# Side-chain swaps in an antibody Fv against a SmpA/OmlA lipoprotein

The target was a SmpA/OmlA domain-containing lipoprotein from Alteromonadales.

Target sequence: MKKGIFAIALSLTTLFGCATSTYSVGTDFPIEKASEIQKGKTTASELSQIFGEPYSKSVISQNEEKWLYFYSAGTAKAQSYIVTMDVKTTGNQKTLDILLKNGVVANYTITQNNNPSSMQVN

Starting Fv, with each chain numbered sequentially: VH: QVQLVESGGGLVQPGGSLRLSCAASGFTLRKVEISWVRQAPGKGLEWVSAIRRLLGSTYYADSVKGRFTISRDNSKNTLYLQMNSLRAEDTAVYYCARLAGDDDDDDEFHVWGQGTLVTVSS VL: QSALTQPASVSGSPGQSITISCTGTSSNIGAGDFVSWYQQHPGKAPKLMIYGVSNRASGVSNRFSGSKSGNTASLTISGLQAGDEADYYCSSDDFSTVKDVFGTGTKVEIK

Co-folded model of the target and the binder:
Amino acid sequence: MKKGIFAIALSLTTLFGCATSTYSVGTDFPIEKASEIQKGKTTASELSQIFGEPYSKSVISQNEEKWLYFYSAGTAKAQSYIVTMDVKTTGNQKTLDILLKNGVVANYTITQNNNPSSMQVN
Amino acid sequence: QVQLVESGGGLVQPGGSLRLSCAASGFTLRKVEISWVRQAPGKGLEWVSAIRRLLGSTYYADSVKGRFTISRDNSKNTLYLQMNSLRAEDTAVYYCARLAGDDDDDDEFHVWGQGTLVTVSS
Amino acid sequence: QSALTQPASVSGSPGQSITISCTGTSSNIGAGDFVSWYQQHPGKAPKLMIYGVSNRASGVSNRFSGSKSGNTASLTISGLQAGDEADYYCSSDDFSTVKDVFGTGTKVEIK
Repeated sequence: MKKGIFAIALSLTTLFGCATSTYSVGTDFPIEKASEIQKGKTTASELSQIFGEPYSKSVISQNEEKWLYFYSAGTAKAQSYIVTMDVKTTGNQKTLDILLKNGVVANYTITQNNNPSSMQVN
Repeated sequence: QVQLVESGGGLVQPGGSLRLSCAASGFTLRKVEISWVRQAPGKGLEWVSAIRRLLGSTYYADSVKGRFTISRDNSKNTLYLQMNSLRAEDTAVYYCARLAGDDDDDDEFHVWGQGTLVTVSS
Repeated sequence: QSALTQPASVSGSPGQSITISCTGTSSNIGAGDFVSWYQQHPGKAPKLMIYGVSNRASGVSNRFSGSKSGNTASLTISGLQAGDEADYYCSSDDFSTVKDVFGTGTKVEIK
């Protein structure tokens, strides 16, 4: 499961209590501009100007790096039933994964995922 | 139909200035990178300048840096090359062209203009 | 920025196969898969034949094929025809200068 990271704010004050929390991981970025990236042309400096600082950078080899732009956000809703608690999460996740050679984009991949999920806590 | 048409070439004295135009039709100029490429008489192709689509950053061959300025007017769908401090070695046919460089972009319209001759002579 | 090195000329008989080499460096041809080949007939603008090392441009005969190994790219023309007589240029992005670079050009002659 993705499908996400959730945080639960639990209230035990009522039998029919409902708690809602929001979560986010990473920093939002304009993924719609990724289609304007030019392979073999767009530089690391240009990426930083448009998308900001990446979520992570990994050295792959001498002169090769991978930059990951990542953002995931949504809500977690908890419904209390005396002995159990149902938790539902809704949200989306977006990823822009970039391979750089000598500070220039060699390739990139866009991934978006918007899957609700639920779980039951005992 | 995708087309590029250069204009503005002619005879100019050393130290003079000239502005070339490249009118684009059949596509939106802002959405693609178009380069200026020149070919001196009896010589090979030389890349001159380009403007990036993502940030509009400009790049120049070392031989023309500081003397030439690339720009575009999106409202006229036209690319320009302002050439100052012209020298005899700038004599060439000047093309505007979409150069191939991205192998996973299926909207590749590869087009060259017919060229415009610039002659720098006293 | 140095041009990519090509032989000045290559010749062949009708029906033969010929290969044009294009040698660069680890910062251009050796760094990525952004090699292109252009055909230019006298008095005409260049025409794209191959992009991305080995992809034929729309409308280009399957007699044209491209490849690379290390810092050298190659264009092969099989079934050589009179209409193939032209100048051929390779080009590549350069990951160190962020500029395009052209080869020195090769004249193909039919003997």

None of these binders was made or assayed, and all structures and binding effects are computed predictions.

## Heavy R30V and heavy L55Y

Heavy R30 grazed target E36, while heavy L55 packed against target helix residues E46, Q49 and I50. At first look, swapping them for valine and tyrosine seemed to hurt predicted binding. The variant could not be placed reliably and was dropped. Tyrosine may have been too bulky against the helix, but neither swap was tried alone.

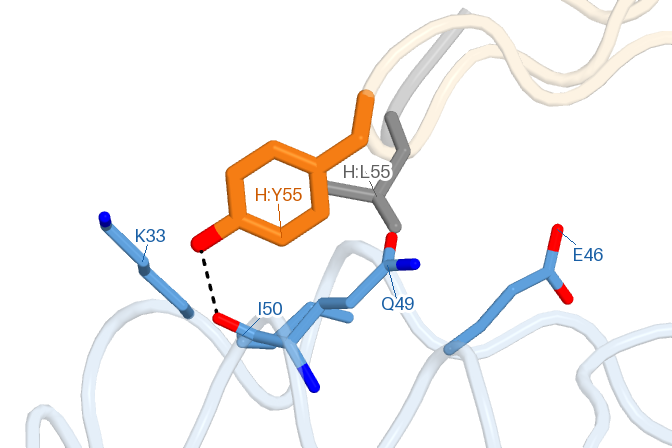
Heavy L55Y near target E46, Q49 and I50, with the old side chain gray, the new one orange and target residues blue. Dashes in these pictures mark polar contacts in a single prediction; the text follows the consensus of the predictions, so the two can differ.

## Heavy D104Q and light F34Y

Heavy D104 brushed target K39, and light F34 lay against target K39 and G40. Predicted binding strength for the variant was lower than for the working design, still the starting Fv. Its pose was uncertain, leaving open whether the lost charge or the added hydroxyl was responsible.

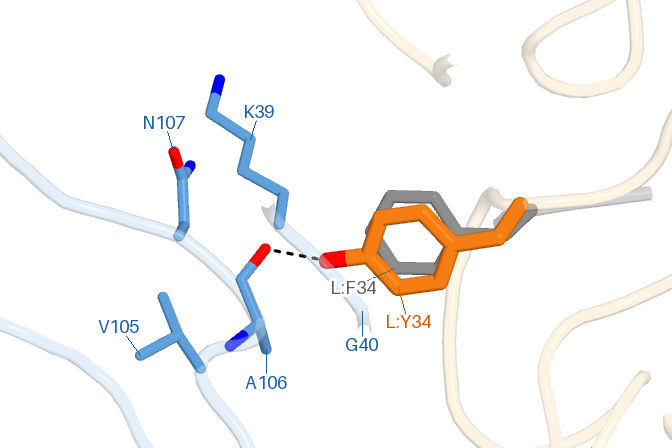
Light F34Y near target K39, G40 and A106.

## Heavy S57N and light F34Q

Heavy S57 made only marginal contact with target E46, and light F34 covered target K39 and G40. With both swaps, predicted binding moved upward, and the variant became the working design.

Heavy N57 hydrogen-bonded to target E46, and light Q34 still packed on K39. Light F95 gained contact with target V105, while heavy E33 lost its salt bridge to target K41. Polar amides may have suited these charged surroundings, although their contributions could not be separated.

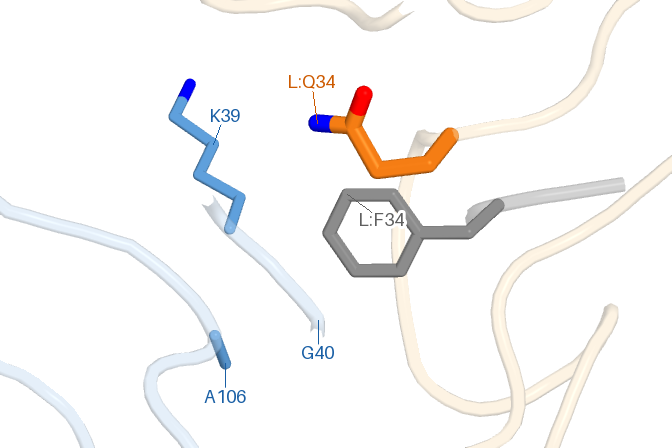
Light F34Q near target K39, G40 and A106.

## Heavy D103R and light F95G

Heavy D103 rested against target K39, and light F95 spanned target G40, K101, V104, V105 and A106. The swaps yielded a binder predicted to grip far less firmly than the working design. No dependable pose emerged. Both were plausible causes, since arginine brought positive charge toward a lysine and glycine removed a broad nonpolar contact.

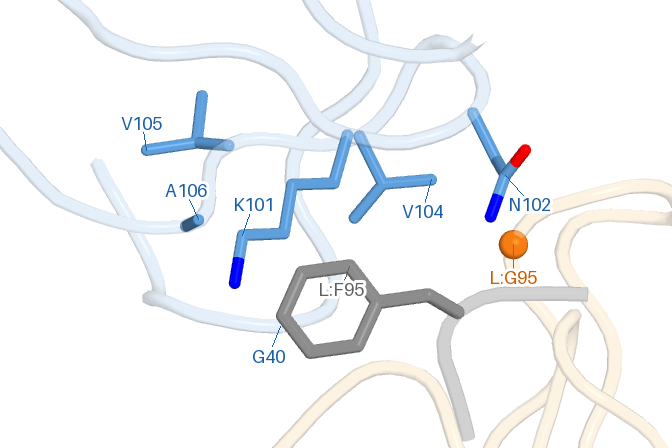
Light F95G near target G40, K101, V104 and A106.

## Light D93E and light S96Y

Light D93 packed on target G40 and formed a salt bridge with K41, while light S96 just reached target N102. In terms of predicted binding, the variant was severely impaired, and it was discarded. Its position on the target was unresolved. Both swaps enlarged side chains in light CDR3, so crowding was a possible explanation.

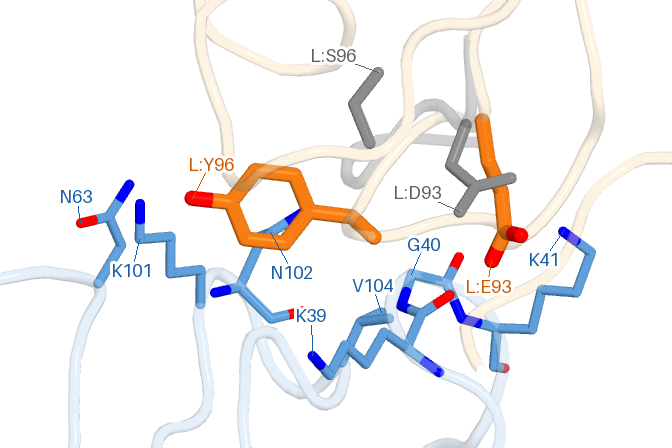
Light D93E and S96Y, overlaid on the earlier design's pose, near target G40, K41 and N102.

## Heavy R52Y and heavy N57S

Heavy R52 packed on target K41, and heavy N57 hydrogen-bonded to target E46. The predicted effect of the two swaps was to strengthen binding, and both were carried forward.

Heavy Y52 kept the K41 packing, and the restored S57 bonded to E46. Heavy E33 regained its K41 salt bridge, and heavy L54 picked up target E46. The heavy Y59 bond to E46 and the light F95 contact with V105 were lost. Replacing a cation beside K41 with a neutral ring probably eased repulsion, though the return to serine may also have contributed.

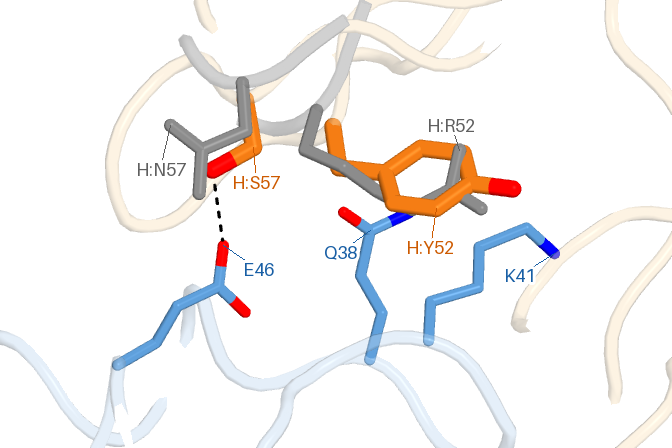
Heavy R52Y and N57S near target Q38, K41 and E46.

## Heavy Y52L

Heavy Y52 lay against target K41. Swapping it for leucine appeared to hurt predicted binding badly, so tyrosine stayed. The variant had no trustworthy pose. Removing positive charge was apparently not enough here: tyrosine and arginine both offer reach and a flat group for a lysine to lie against, which leucine lacks.

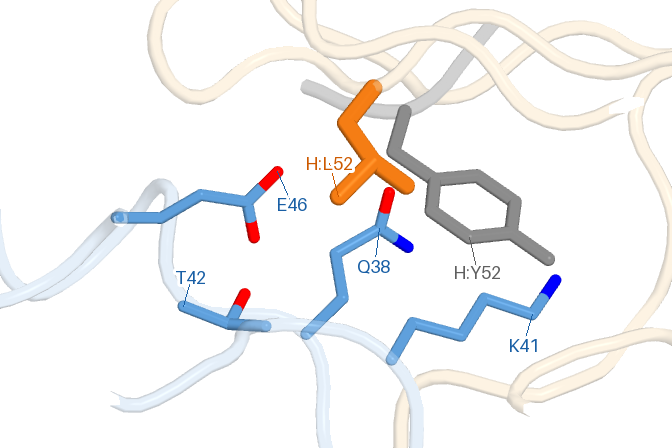
Heavy Y52L near target Q38, K41 and T42.

## Heavy D103N and light D100N

Heavy D103 skimmed target I37 and Q38, and light D100 formed a salt bridge with target K41. Predicted binding strength for the variant was far below that of the working design, and its placement was uncertain. The swaps preserved size but removed two negative charges, suggesting that the lysine-bearing target loop needed at least one of these acids.

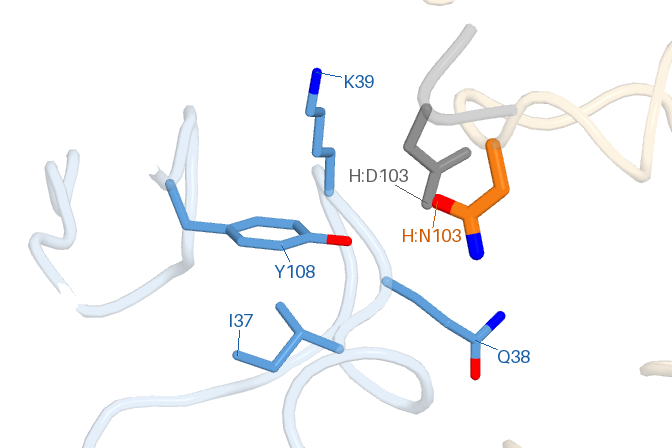
Heavy D103N near target I37, Q38 and K39.

## Heavy L54T

Heavy L54 packed against target E36, E46 and I50. With threonine in its place, the direction of predicted binding was upward, and this variant became the working design.

Heavy T54 hydrogen-bonded to target T42 and the E36 backbone, bonded to Q38 through its own backbone, and packed on T42 and E46. Heavy R53 gained bonds to the target backbone at S35 and I37, and heavy D102 traded its salt bridge with target K39 for a bond to that residue's backbone. A small hydroxyl side chain probably satisfied polar groups that leucine could only cover.

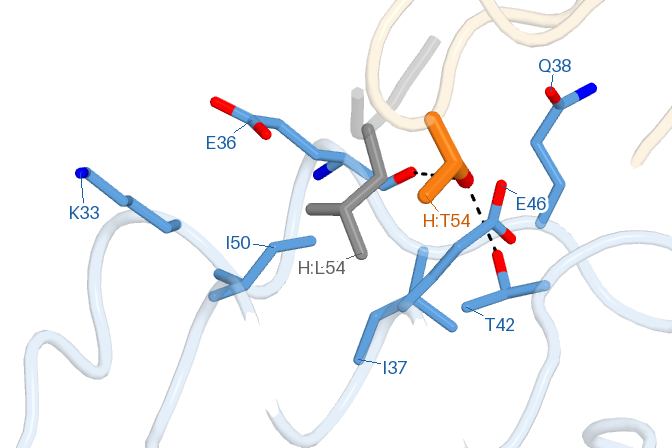
Heavy L54T near target E36, Q38, T42 and E46.

## Heavy D104E

Heavy D104 hydrogen-bonded to target Y108. The swap gave a binder predicted to grip about as firmly as the working design, and it was not adopted. Heavy E104 made no persistent target contact, which suggested that the Y108 bond contributed little.

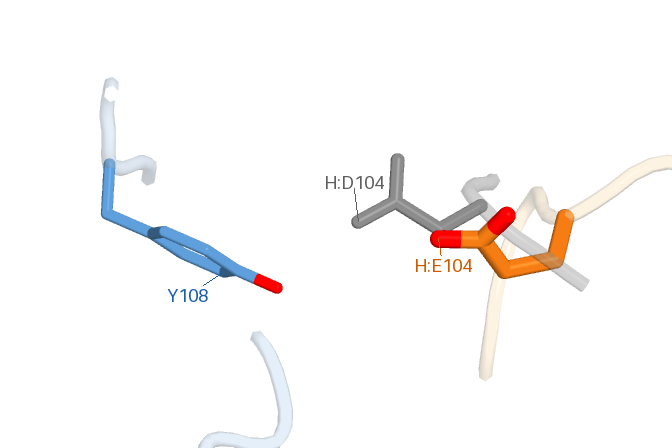
Heavy D104E with target Y108.

## Light F95L

Light F95 packed on target G40, K101, V104 and A106. The leucine variant was impaired in predicted binding, and phenylalanine was retained. Light L95 touched the same residues, while light D93 lost contact with G40. The contacts explained little, though a flat ring may have covered this patch more fully than a branched side chain.

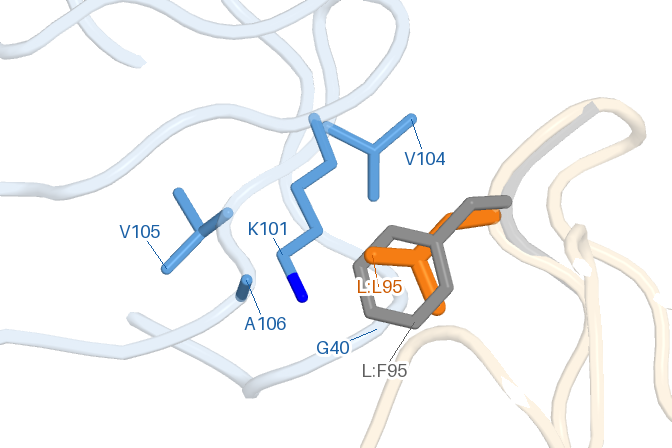
Light F95L near target G40, K101, V104 and A106.

## Light F95Y and light V98N

Light F95 occupied that same patch, and light V98 packed on target K41. Together, the swaps were predicted to weaken binding, and neither was kept.

Light Y95 preserved the ring's contacts, and light N98 still packed on K41 while adding a bond to its backbone. However, heavy T54 lost its backbone bond to target Q38, and light D93 left G40. The new bond may not have repaid the cost of partly burying an amide.

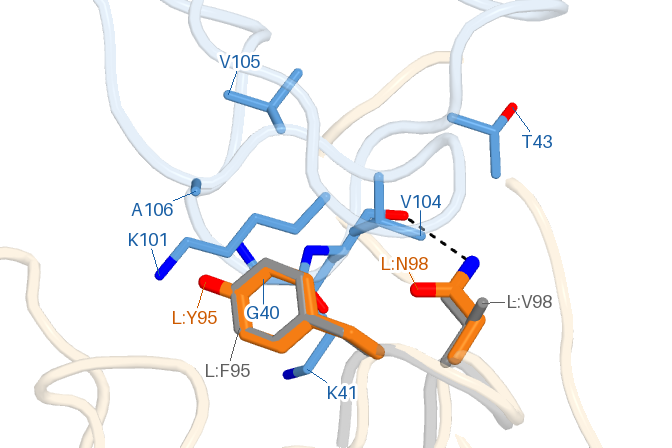
Light F95Y and V98N near target G40, K41, K101 and V104.

## Light D93N and light F95Y

Light D93 packed on target G40, which light F95 also touched along with K101, V104 and A106. This pair seemed neutral for predicted binding, so the working design stood.

Light N93 only grazed G40 and K41, light Y95 kept its packing, and light Q34 gained a bond to the target K39 backbone. Tyrosine thus appeared tolerable, pointing to V98N as the likelier liability in the preceding variant.

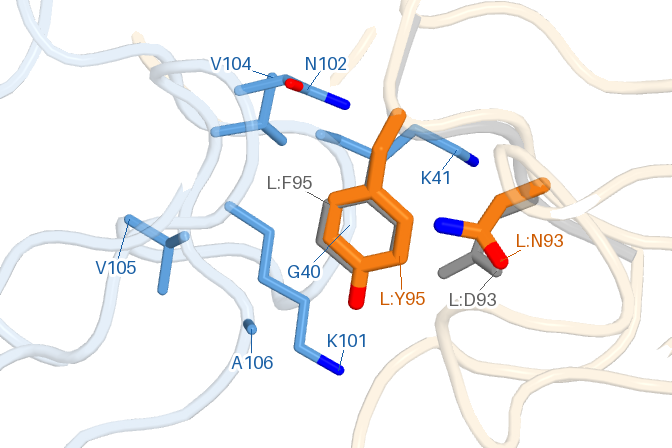
Light D93N and F95Y near target G40, K41, K101 and V104.

## Light D93N

Here the G40-packing light D93 was swapped alone. Predicted binding strength was about level with the working design, which was retained. Light N93 again made only glancing contacts, light Q34 packed on target K39 and bonded to its backbone, and heavy T54 lost its backbone bond to Q38. Charge at light 93 appeared dispensable, and the matching result with F95Y present implied that tyrosine was roughly neutral too.

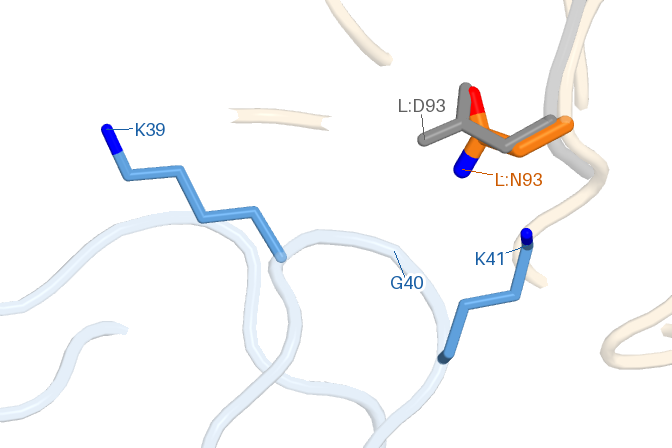
Light D93N near target K39, G40 and K41.

## The final design

The best design carried heavy R52Y, heavy L54T and light F34Q. It had a confidently modelled interface and was predicted to bind far better than the starting Fv.

Final sequence: VH: QVQLVESGGGLVQPGGSLRLSCAASGFTLRKVEISWVRQAPGKGLEWVSAIYRTLGSTYYADSVKGRFTISRDNSKNTLYLQMNSLRAEDTAVYYCARLAGDDDDDDEFHVWGQGTLVTVSS VL: QSALTQPASVSGSPGQSITISCTGTSSNIGAGDQVSWYQQHPGKAPKLMIYGVSNRASGVSNRFSGSKSGNTASLTISGLQAGDEADYYCSSDDFSTVKDVFGTGTKVEIK

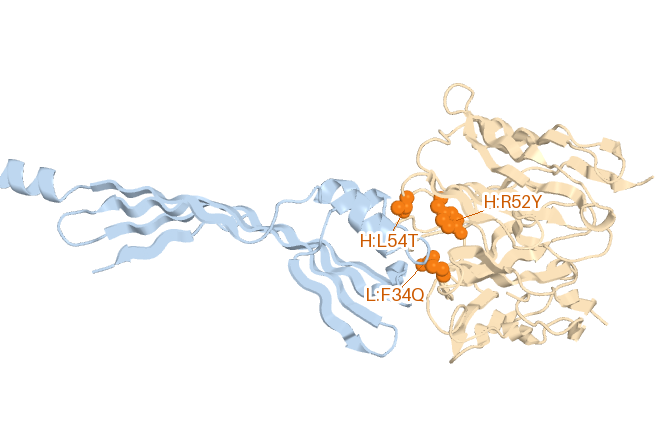
The final complex, with the target pale blue, the binder pale orange and side chains that differ from the start as orange spheres.

## What the target wants from a binder

The modelled interface centred on the target loop from I37 to T42. The predictions favored acids around its lysines, with heavy E33 and light D100 pairing with K41, and heavy D103 and light D33 with K39. They also favored tyrosine at heavy 52 and, more tentatively, valine at light 98, both against K41.

Beside the target helices, the preferred arrangement used heavy R53 and a small polar T54 to bond with exposed backbone, L55 to cover I50, and S57 to bond with E46. The target patch formed by G40, K101, V104 and A106 favored an aromatic ring at light 95. Glutamine was carried at light 34, but its benefit was never isolated.

The predictions argued against leucine at heavy 52 or light 95 and, on evidence from paired swaps only, against neutralizing both heavy D103 and light D100 or enlarging both light 93 and 96. Conservative swaps at light 93 (asparagine) and heavy 104 (glutamate) were predicted to make little difference.